# Minibinder recognition of a bacterial ASCH domain-containing protein

The target is an ASCH domain-containing protein from bacteria.

Target sequence: MGQWLLVRQKSTGKAEPEKIYKGVGAMKAITIREPWASMIADGKKMIEVRTWKTRHRGKLLLCAGKRKPGPLAGLAFAVADLADVRPLRPTDRNKTGGIFIPGAYAWVLSNIKKIQPFPARGWPGIFDHPIN

Starting binder: QNEAKAQALLIEYINSLEKLVPAEGRAKLEKIAKESGVLDRPLTKDELTETARQAARVAGDYVKLPEISSVGHKNYDKIAKVLGIDDDDDDPQ

The predicted pose of the binder on its target:
């Protein structure tokens, strides 16, 4: 566990602008395809559907993927709280935008707050995105 | 060929993550390697893509330091570039 601090202790003694680079101000993020990203922004979807679960809870930056066209494609567009990850129920369909996949997980989003959209590259899974 | 290069990079990615995650994350990476067959046979482009996404999910869940997490994403990006994929999401909605 504490070995992570030792990984950062690769001080090389080089004489450069000594900004020890830290990931200060990063937020966990996920990438959501259009049209579902826009449905979240419009208040029509508040449960994300995934075939995998996470231990993360709390703040989550929402980014729209650029593979599918849409008004938010390629942009970070909202911040939400990931309040719960639980088995998906058929009754969740009215909050997922109509999606039900047996055996999938409901990622329950709360406190979804739209932001001024900004360009953001997405990755698979949950990733760290700089806040700035 | 691109698949063989991507597979070598994917093995390197998984090995690097095993050094960065706790035992729980290592168990998940071992399961990914076993179930994918990445160590046992050549994988297709689709198999390599899915396996790389699975490894990235473990990285996102278990690598705690953002600067180390960013290095992990660079490894995913190398694989994606070699395979010619620009898919930046991995989920049904």
């Amino acid at each position: 566990m504490g070995q992570w601090l030792l990984v950062r202790q690769k001080s090389t003694g080089k004489a450069e602008p000594e900004k020890i680079y830290k990931g200060v101000g990063a937020m966990k993020a996920i990438t959501i395809r259009e049209p579902w990203a826009s449905m979240i922004a419009d208040g029509k979807k508040m449960i994300e559907v995934r075939t995998w679960k996470t231990r993360h809870r709390g703040k989550l930056l929402l980014c729209a993927g650029k593979r599918k066209p849409g008004p938010l494609a390629g942009l970070a567009f909202a911040v939400a709280d990931l309040a719960d990850v639980r088995p998906l129920r058929p009754t969740d369909r009215n909050k997922t935008g109509g999606i039900f996949i047996p055996g999938a997980y409901a990622w329950v989003l709360s406190n979804i707050k739209k932001i001024q959209p900004f360009p953001a590259r997405g990755w698979p899974g949950i990733f760290d995105h700089p806040i700035n | 060929q691109n698949e063989a290069k991507a597979q070598a990079l994917l093995i390197e990615y998984i090995n690097s993550l095993e050094k960065l995650v706790p035992a729980e994350g290592r168990a998940k990476l071992e399961k990914i390697a076993k179930e994918s067959g990445v160590l046992d046979r050549p994988l297709t482009k689709d198999e390599l893509t899915e396996t790389a996404r699975q490894a990235a999910r473990v990285a996102g869940d278990y690598v705690k330091l953002p600067e180390i997490s960013s290095v992990g994403h660079k490894n995913y990006d190398k694989i994606a570039k070699v395979l010619g994929i620009d898919d930046d999401d991995d989920d049904p909605q």

All structures and binding outcomes here come from computed predictions of the interface, and none is measured.

## 1. R57I + D88I + D90L + Q93K

In the starting design, the first incumbent, R57 of helix 3 rests against target W52. In the binder's tail, D88 hydrogen-bonds to target T31 and K66, D90 pairs with target R50, and Q93 meets target W36, E48 and I99.

The mutant is predicted to bind more weakly and is dropped. It cannot be placed reliably, perhaps because hydrocarbon side chains at 88 and 90 suit a basic, polar surface poorly.

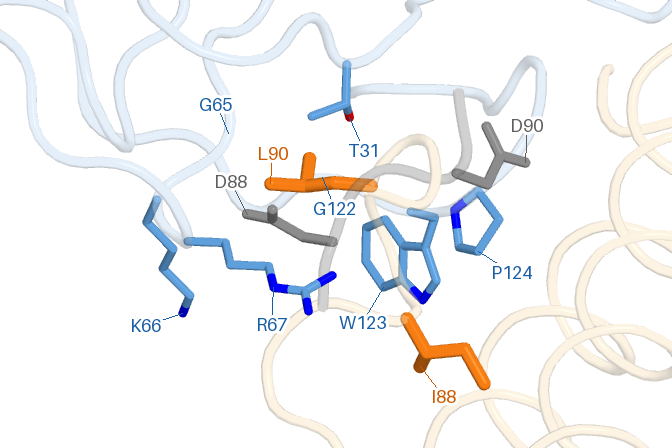
D88I and D90L, overlaid on the earlier pose near target T31, K66 and P124, with old side chains gray, new ones orange and target residues blue. Each close-up shows one of several predicted models, with close polar atoms joined by dashes; a bond that most other predictions lack is treated as absent in the text.

## 2. Y62A + Q93W

Binder loop residue Y62 lies against target R55, while Q93 touches target W36 and I99 and hydrogen-bonds to E48.

Predicted binding is essentially unchanged, and the incumbent stays. The tryptophan nestles among target W36, V49, I99 and I101, but A62 makes no lasting contact and binder D91 loses its salt bridge to target R50. Hydrophobic gains may offset these losses.

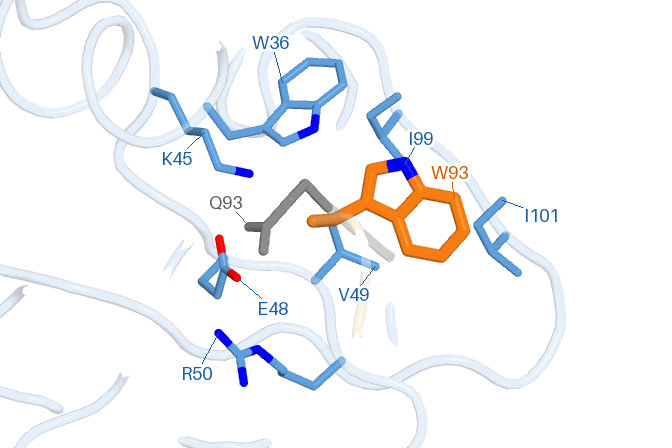
Q93W among target W36, V49, I99 and I101.

## 3. K64D + D88E

K64, in the loop after binder helix 3, has no consistent partner. D88 sits by target T31, G65, K66 and G122.

The pair is predicted to strengthen binding and becomes the incumbent. The binder shifts: D64 forms a salt bridge with target K28, despite nearby D128, and binder V63 reaches both. E88 keeps the hydrogen bond to the target's K66 backbone. Charge reversal beside a lysine is a plausible benefit, though neither edit is isolated.

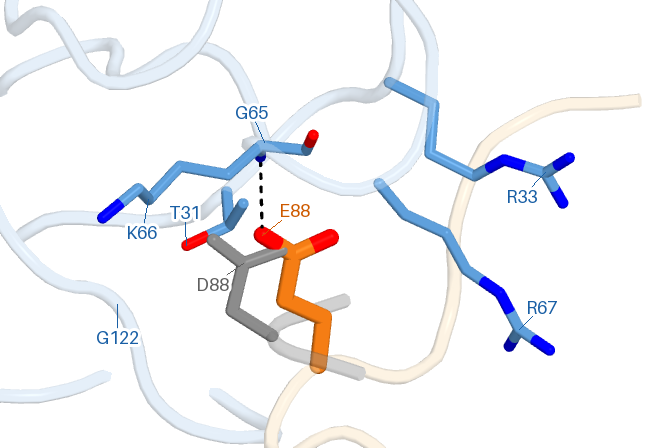
D88E beside target T31, G65 and K66.

## 4. V63L + Y76D

Binder V63 touches target K28 and D128, and Y76, on helix 4, leans on target P124.

Predicted binding is sharply reduced, so neither edit is kept. No dependable binding mode emerges. Losing the ring against proline or crowding the loop could contribute, but contacts cannot settle the matter.

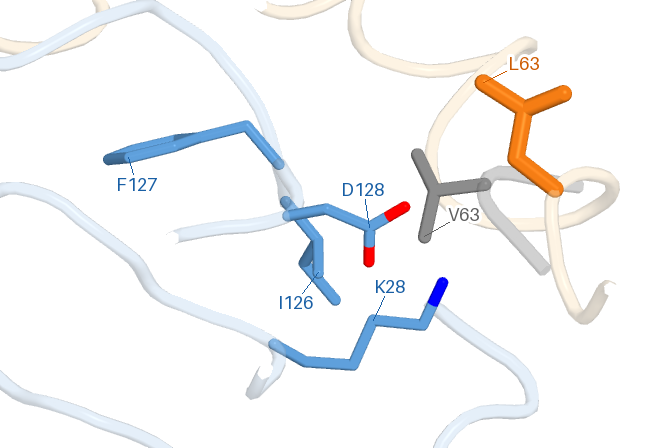
V63L near target K28, I126, F127 and D128.

## 5. E24Q + S69M + P92K

E24 of binder helix 2 pairs with target R55, and S69 of helix 4 hydrogen-bonds to target D128. In the tail, P92 grazes target R33, V49, R50 and I99.

These edits are predicted to weaken binding and are discarded. K92 reaches target W36 and pairs with E48, but Q24 only brushes R55, and M69 lies against target F127 and D128 without the hydrogen bond. The lost polar interactions may outweigh the new bridge.

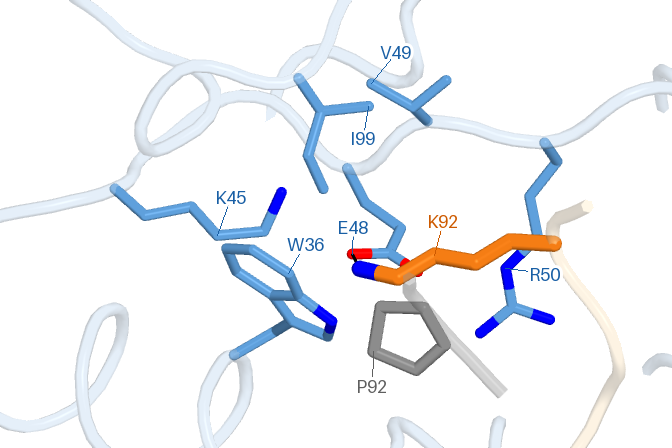
P92K near target W36 and E48, with the old binder overlaid on the new pose.

## 6. E88D + D89S

Binder E88 contacts target T31, G65 and K66. D89 touches target P124 and hydrogen-bonds to the G125 backbone.

The incumbent remains, as predicted binding hardly moves. D88 still bonds to the target's K66 backbone, S89 turns to the T31 backbone, and binder D90 takes over contact with target P124. The tail seems able to redistribute contacts among short polar residues.

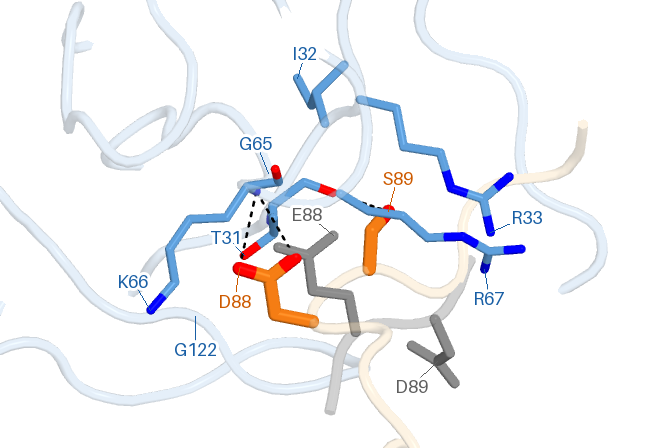
E88D and D89S beside target T31, R33 and K66.

## 7. Y62D + E88A

Binder Y62 now lacks a persistent contact, whereas E88 lies along target T31 and G65 and bonds to the K66 backbone.

This mutant is predicted to bind far more weakly and is set aside. Its placement is uncertain. Alanine cannot replace the carboxylate's hydrogen bonding, a likely cost, although the added charge at 62 may also matter.

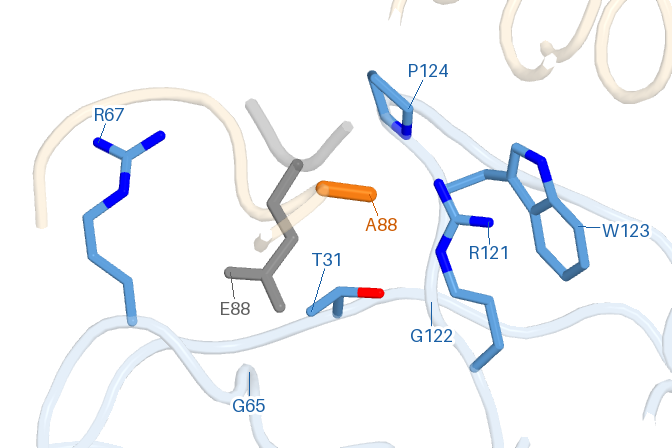
E88A near target T31, G65 and R67.

## 8. V63L + V82A

Binder V63 rests on target K28 and D128. V82, in helix 4, makes no regular target contact.

Predicted binding is improved, giving a new incumbent. L63 extends to target I126 and F127, while A82 stays out of contact. The longer side chain plausibly covers this hydrophobic patch better. Since mutant 4 also carried L63, its effect appears to depend on the accompanying edit.

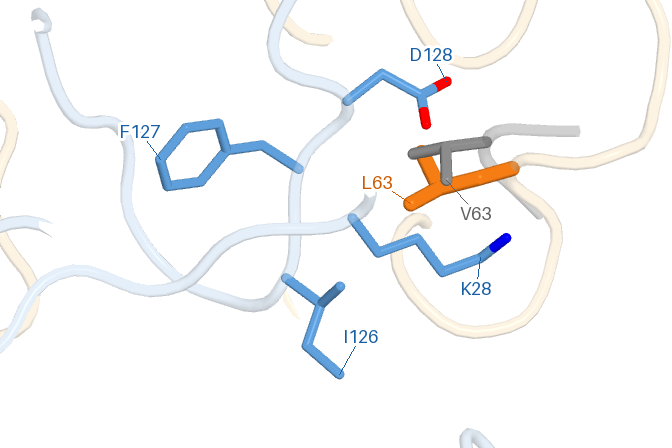
V63L against target K28, I126, F127 and D128.

## 9. G72R + D87A

G72, on binder helix 4, has no stable partner. D87, in the tail, forms a salt bridge with target R121.

The combination is predicted to weaken binding and is not retained. R72 hydrogen-bonds to the target backbone at P124 and I126 and touches F127, but A87 merely skims R121, W123 and P124. Binder R53 and D77 also lose interactions with target P124 and W123, respectively, so the arginine may come at its neighbors' expense.

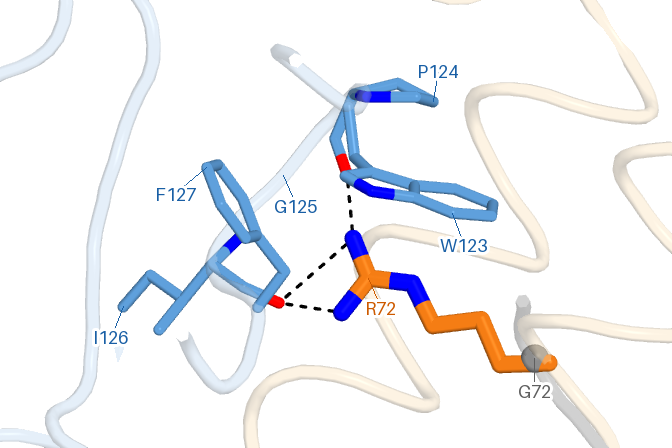
G72R beside target P124, I126 and F127.

## 10. K34R + D87A

K34 of binder helix 2 does not engage the target, while D87 pairs with target R121.

With predicted binding about level, the incumbent holds. R34 finds no partner, and A87 only grazes target R121 through P124. The salt bridge therefore looks dispensable, suggesting that mutant 9's setback involved R72 in that setting.

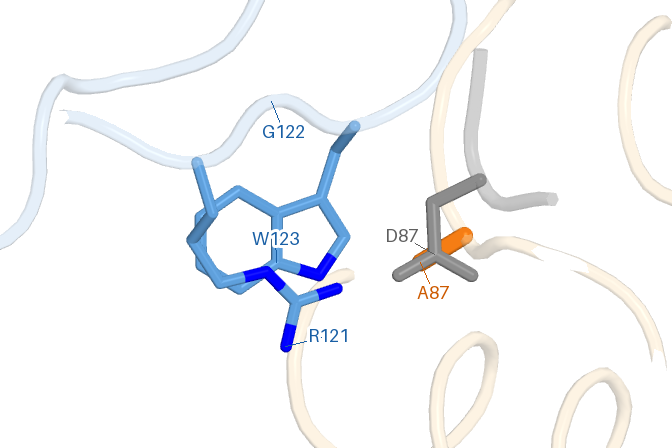
D87A near target R121, G122 and W123.

## 11. G72R + Y76D + D87A

Binder G72 is unengaged, Y76 lies against target W123 and P124, and D87 bridges to target R121.

This mutant is predicted to bind more tightly and takes over as incumbent. R72 bonds to the target backbone at P124 and I126, D76 retains the tyrosine's neighbors, and A87 touches target W123.

Only Y76D separates it from mutant 9, so that edit helps here, although it belonged to the much weaker mutant 4. One helical turn from R72, aspartate may give the arginine room or balance its charge.

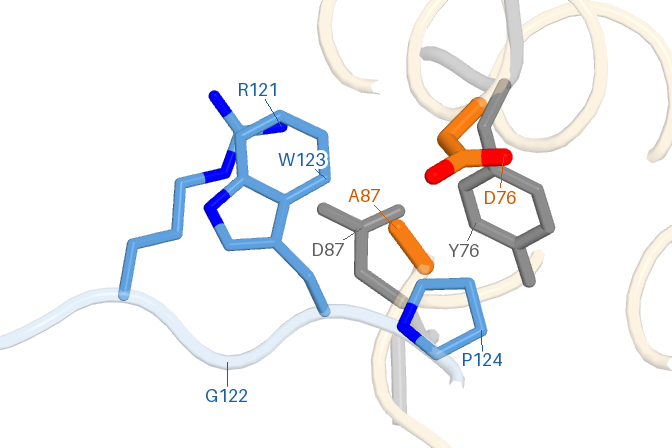
Y76D and D87A beside target W123 and P124.

## 12. E24H + A56F

Binder E24 pairs with target R55, and A56 of helix 3 sits against target P124.

A large fall in predicted binding rules the mutant out. F56 still touches P124, but H24 has no partner and the binder shifts, separating its L63 from target K28 and its H73 from target W123. The ring may be too bulky, with the lost salt bridge adding to the cost.

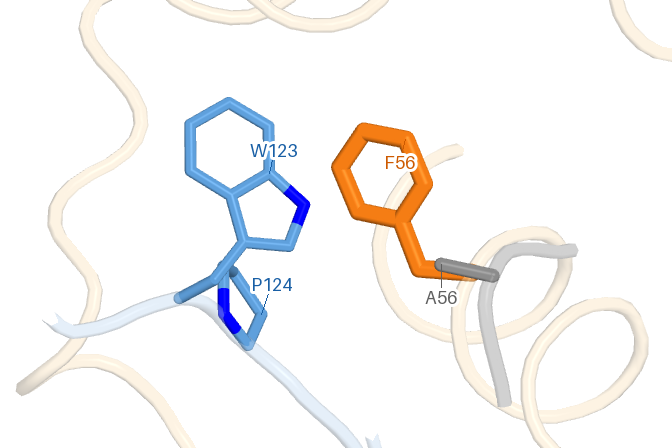
A56F near target W123 and P124, with the old binder overlaid on the new pose.

## 13. E18K + K34R + L65N

Binder E18 in helix 1, K34 in helix 2 and loop residue L65 all lack sustained target contacts.

Predicted binding is practically unchanged, and the edits are left behind. The replacements make no lasting contacts either, consistent with tolerant positions outside the interface.

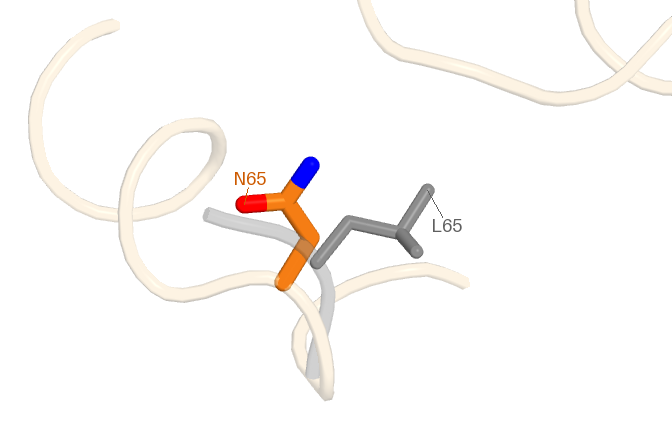
L65N, with no target residue close enough to be drawn.

## 14. E18K + L65N + E67D + A87F

Binder E18, L65 and helix 4's E67 have no regular partners. A87 touches target W123.

The edits are predicted to strengthen binding, and all pass into the new incumbent. F87 lies against target W123 and P124, surfaces well suited to an aromatic ring, while binder H73 loses its contacts. The other edited residues remain unengaged. Given mutant 13, A87F is the likeliest contributor, though it is not separated from E67D.

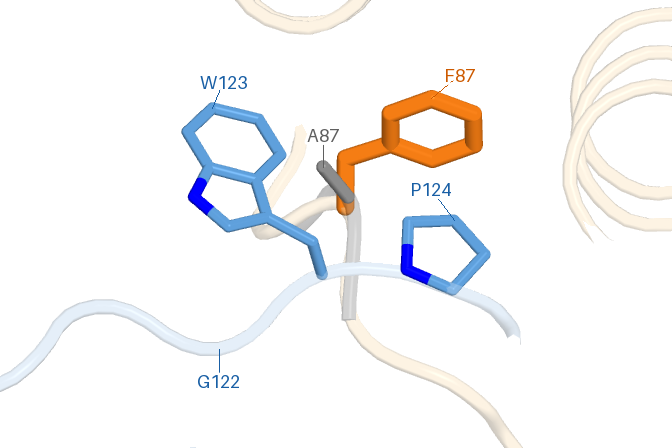
A87F against target W123 and P124.

## 15. S69T + E88D

Binder S69 hydrogen-bonds to target D128. E88 touches target T31, G65 and G122 and bonds to the backbone at K66 and R67.

Predicted binding is reduced, leaving the incumbent in place. T69 preserves its hydrogen bond, but D88 no longer reaches target R67. Binder D64 and F87 also disengage from target K28 and W123, respectively. Aspartate was tolerated in mutant 6, so either the remodeled tail needs glutamate's reach or threonine's extra methyl is disruptive.

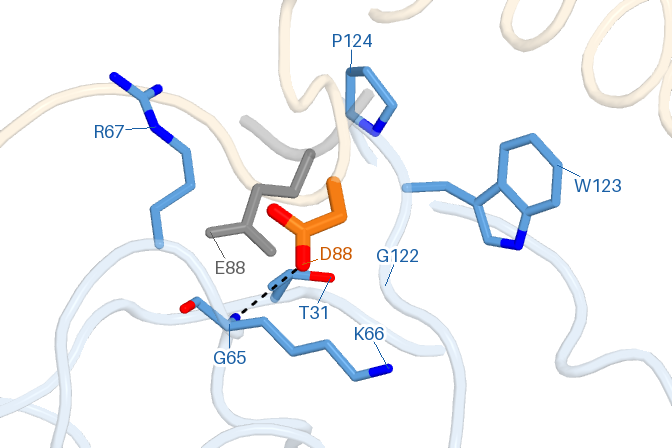
E88D near target T31, K66, R67 and W123.

## 16. G60K + D77E + E88D

G60 of binder helix 3 lightly contacts target I126, D77 of helix 4 pairs with target R121, and E88 bonds to the target's K66 and R67 backbone.

The mutant is predicted to bind much more weakly and is rejected. With no trustworthy pose, the cause is open, but lysine may not fit where glycine approaches the target so closely.

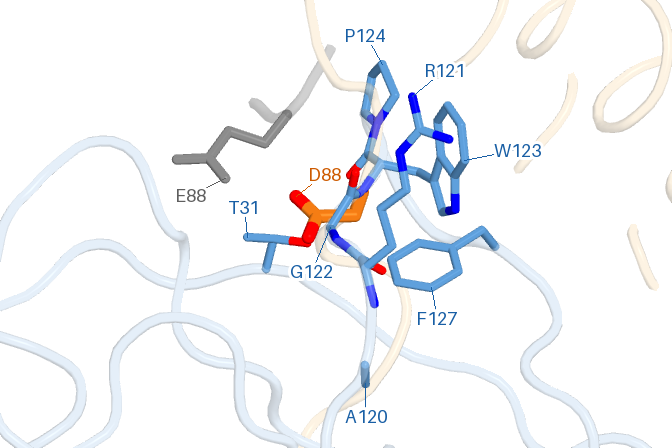
E88D overlaid on the earlier pose near target T31, G122 and W123.

## 17. P66L + R72F + D76Y + D91G

On binder helix 4, P66 is unengaged, R72 bonds to the target backbone at P124 and I126, and D76 touches target W123. In the tail, D91 contacts target R50 and hydrogen-bonds to R33, T51 and W52.

Together they are predicted to weaken binding greatly, and none is adopted. In a shifted pose, L66 reaches target A26, D128 and P130, and Y76 meets W123 and P124. However, F72 has no partner and G91 keeps only its backbone bond to target R33. The lost side-chain hydrogen bonds probably outweigh the added nonpolar contact.

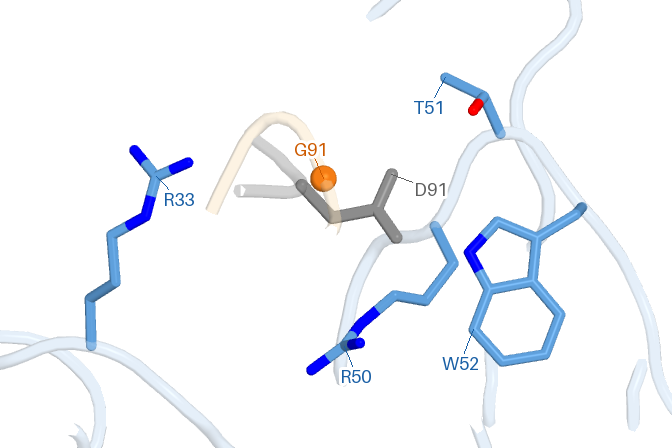
D91G near target R33, R50, T51 and W52.

## 18. R72Y + D89L + D91H + Q93I

Binder R72 bonds to the target backbone at P124 and I126, D89 pairs with target R50, and D91 bonds to target R33, T51 and W52. Q93 touches target W36 and I99, and its backbone bonds to K45 and V49.

Predicted binding drops steeply, and the incumbent stands. The complex cannot be modeled with confidence. Removing tail carboxylates beside target arginines is a plausible cause, as is losing binder R72.

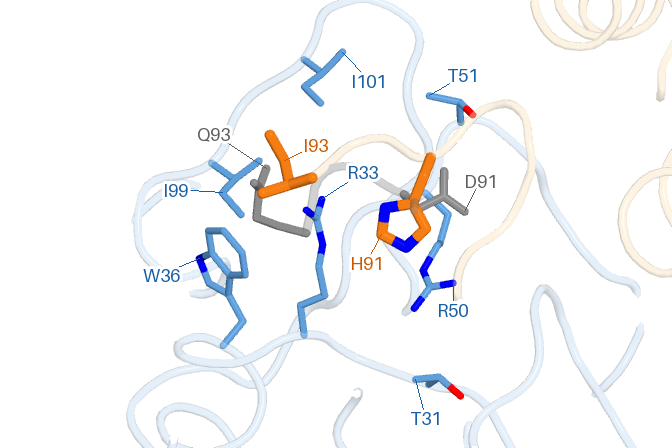
D91H and Q93I near target R33, W36, R50 and I99.

## 19. D64N + R72Y + D86P + E88Y

Binder D64 pairs with target K28, R72 bonds to the target's P124 and I126 backbone, tail residue D86 brushes target R67, and E88 bonds to the K66 and R67 backbone.

Far weaker binding is predicted, so the mutant is not kept. No reliable pose is found. The edits strip several polar anchors and may stiffen the tail, but their individual costs are unknown.

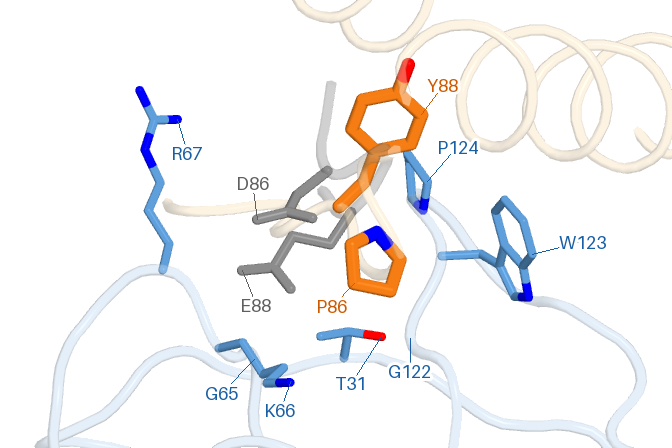
E88Y and D86P near target K66, R67 and W123.

## What the predictions favor

Mutant 14 is the best design overall, with a confidently modeled interface and far tighter predicted binding than the start. It carries E18K + V63L + K64D + L65N + E67D + G72R + Y76D + V82A + D87F + D88E.

Final binder: QNEAKAQALLIEYINSLKKLVPAEGRAKLEKIAKESGVLDRPLTKDELTETARQAARVAGDYLDNPDISSVRHKNDDKIAKALGIDFEDDDPQ

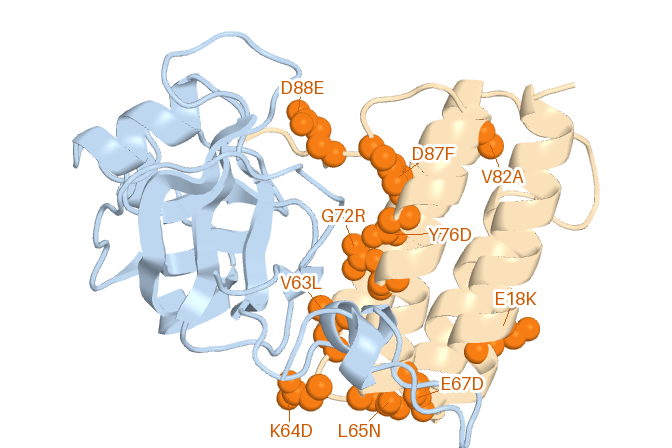
The final complex, with the target pale blue, the binder pale orange and side chains that differ from the start as orange spheres.

The predictions favor an acidic binder tail: E88 against the target's K66 and R67 backbone, D89 and D90 paired with target R50 and R33, and D91 bonded to target T51 and W52. Around it, binder E24, D64 and D77 complement target R55, K28 and R121, while S69 offers a hydroxyl to target D128.

Nonpolar side chains are favored at particular spots: leucine at binder position 63 against target I126 and F127, and probably phenylalanine at 87 against target W123 and P124. Arginine at binder position 72 donates hydrogen bonds to the target backbone, but is favored only alongside aspartate at 76.

The changes to avoid are nonpolar replacements at binder positions 88 to 91, bulk at 56 or 60, aromatic rings at 72, and loss of the acid at 24. Each appears only with other edits, so these cautions are inferences from combinations predicted to bind more weakly.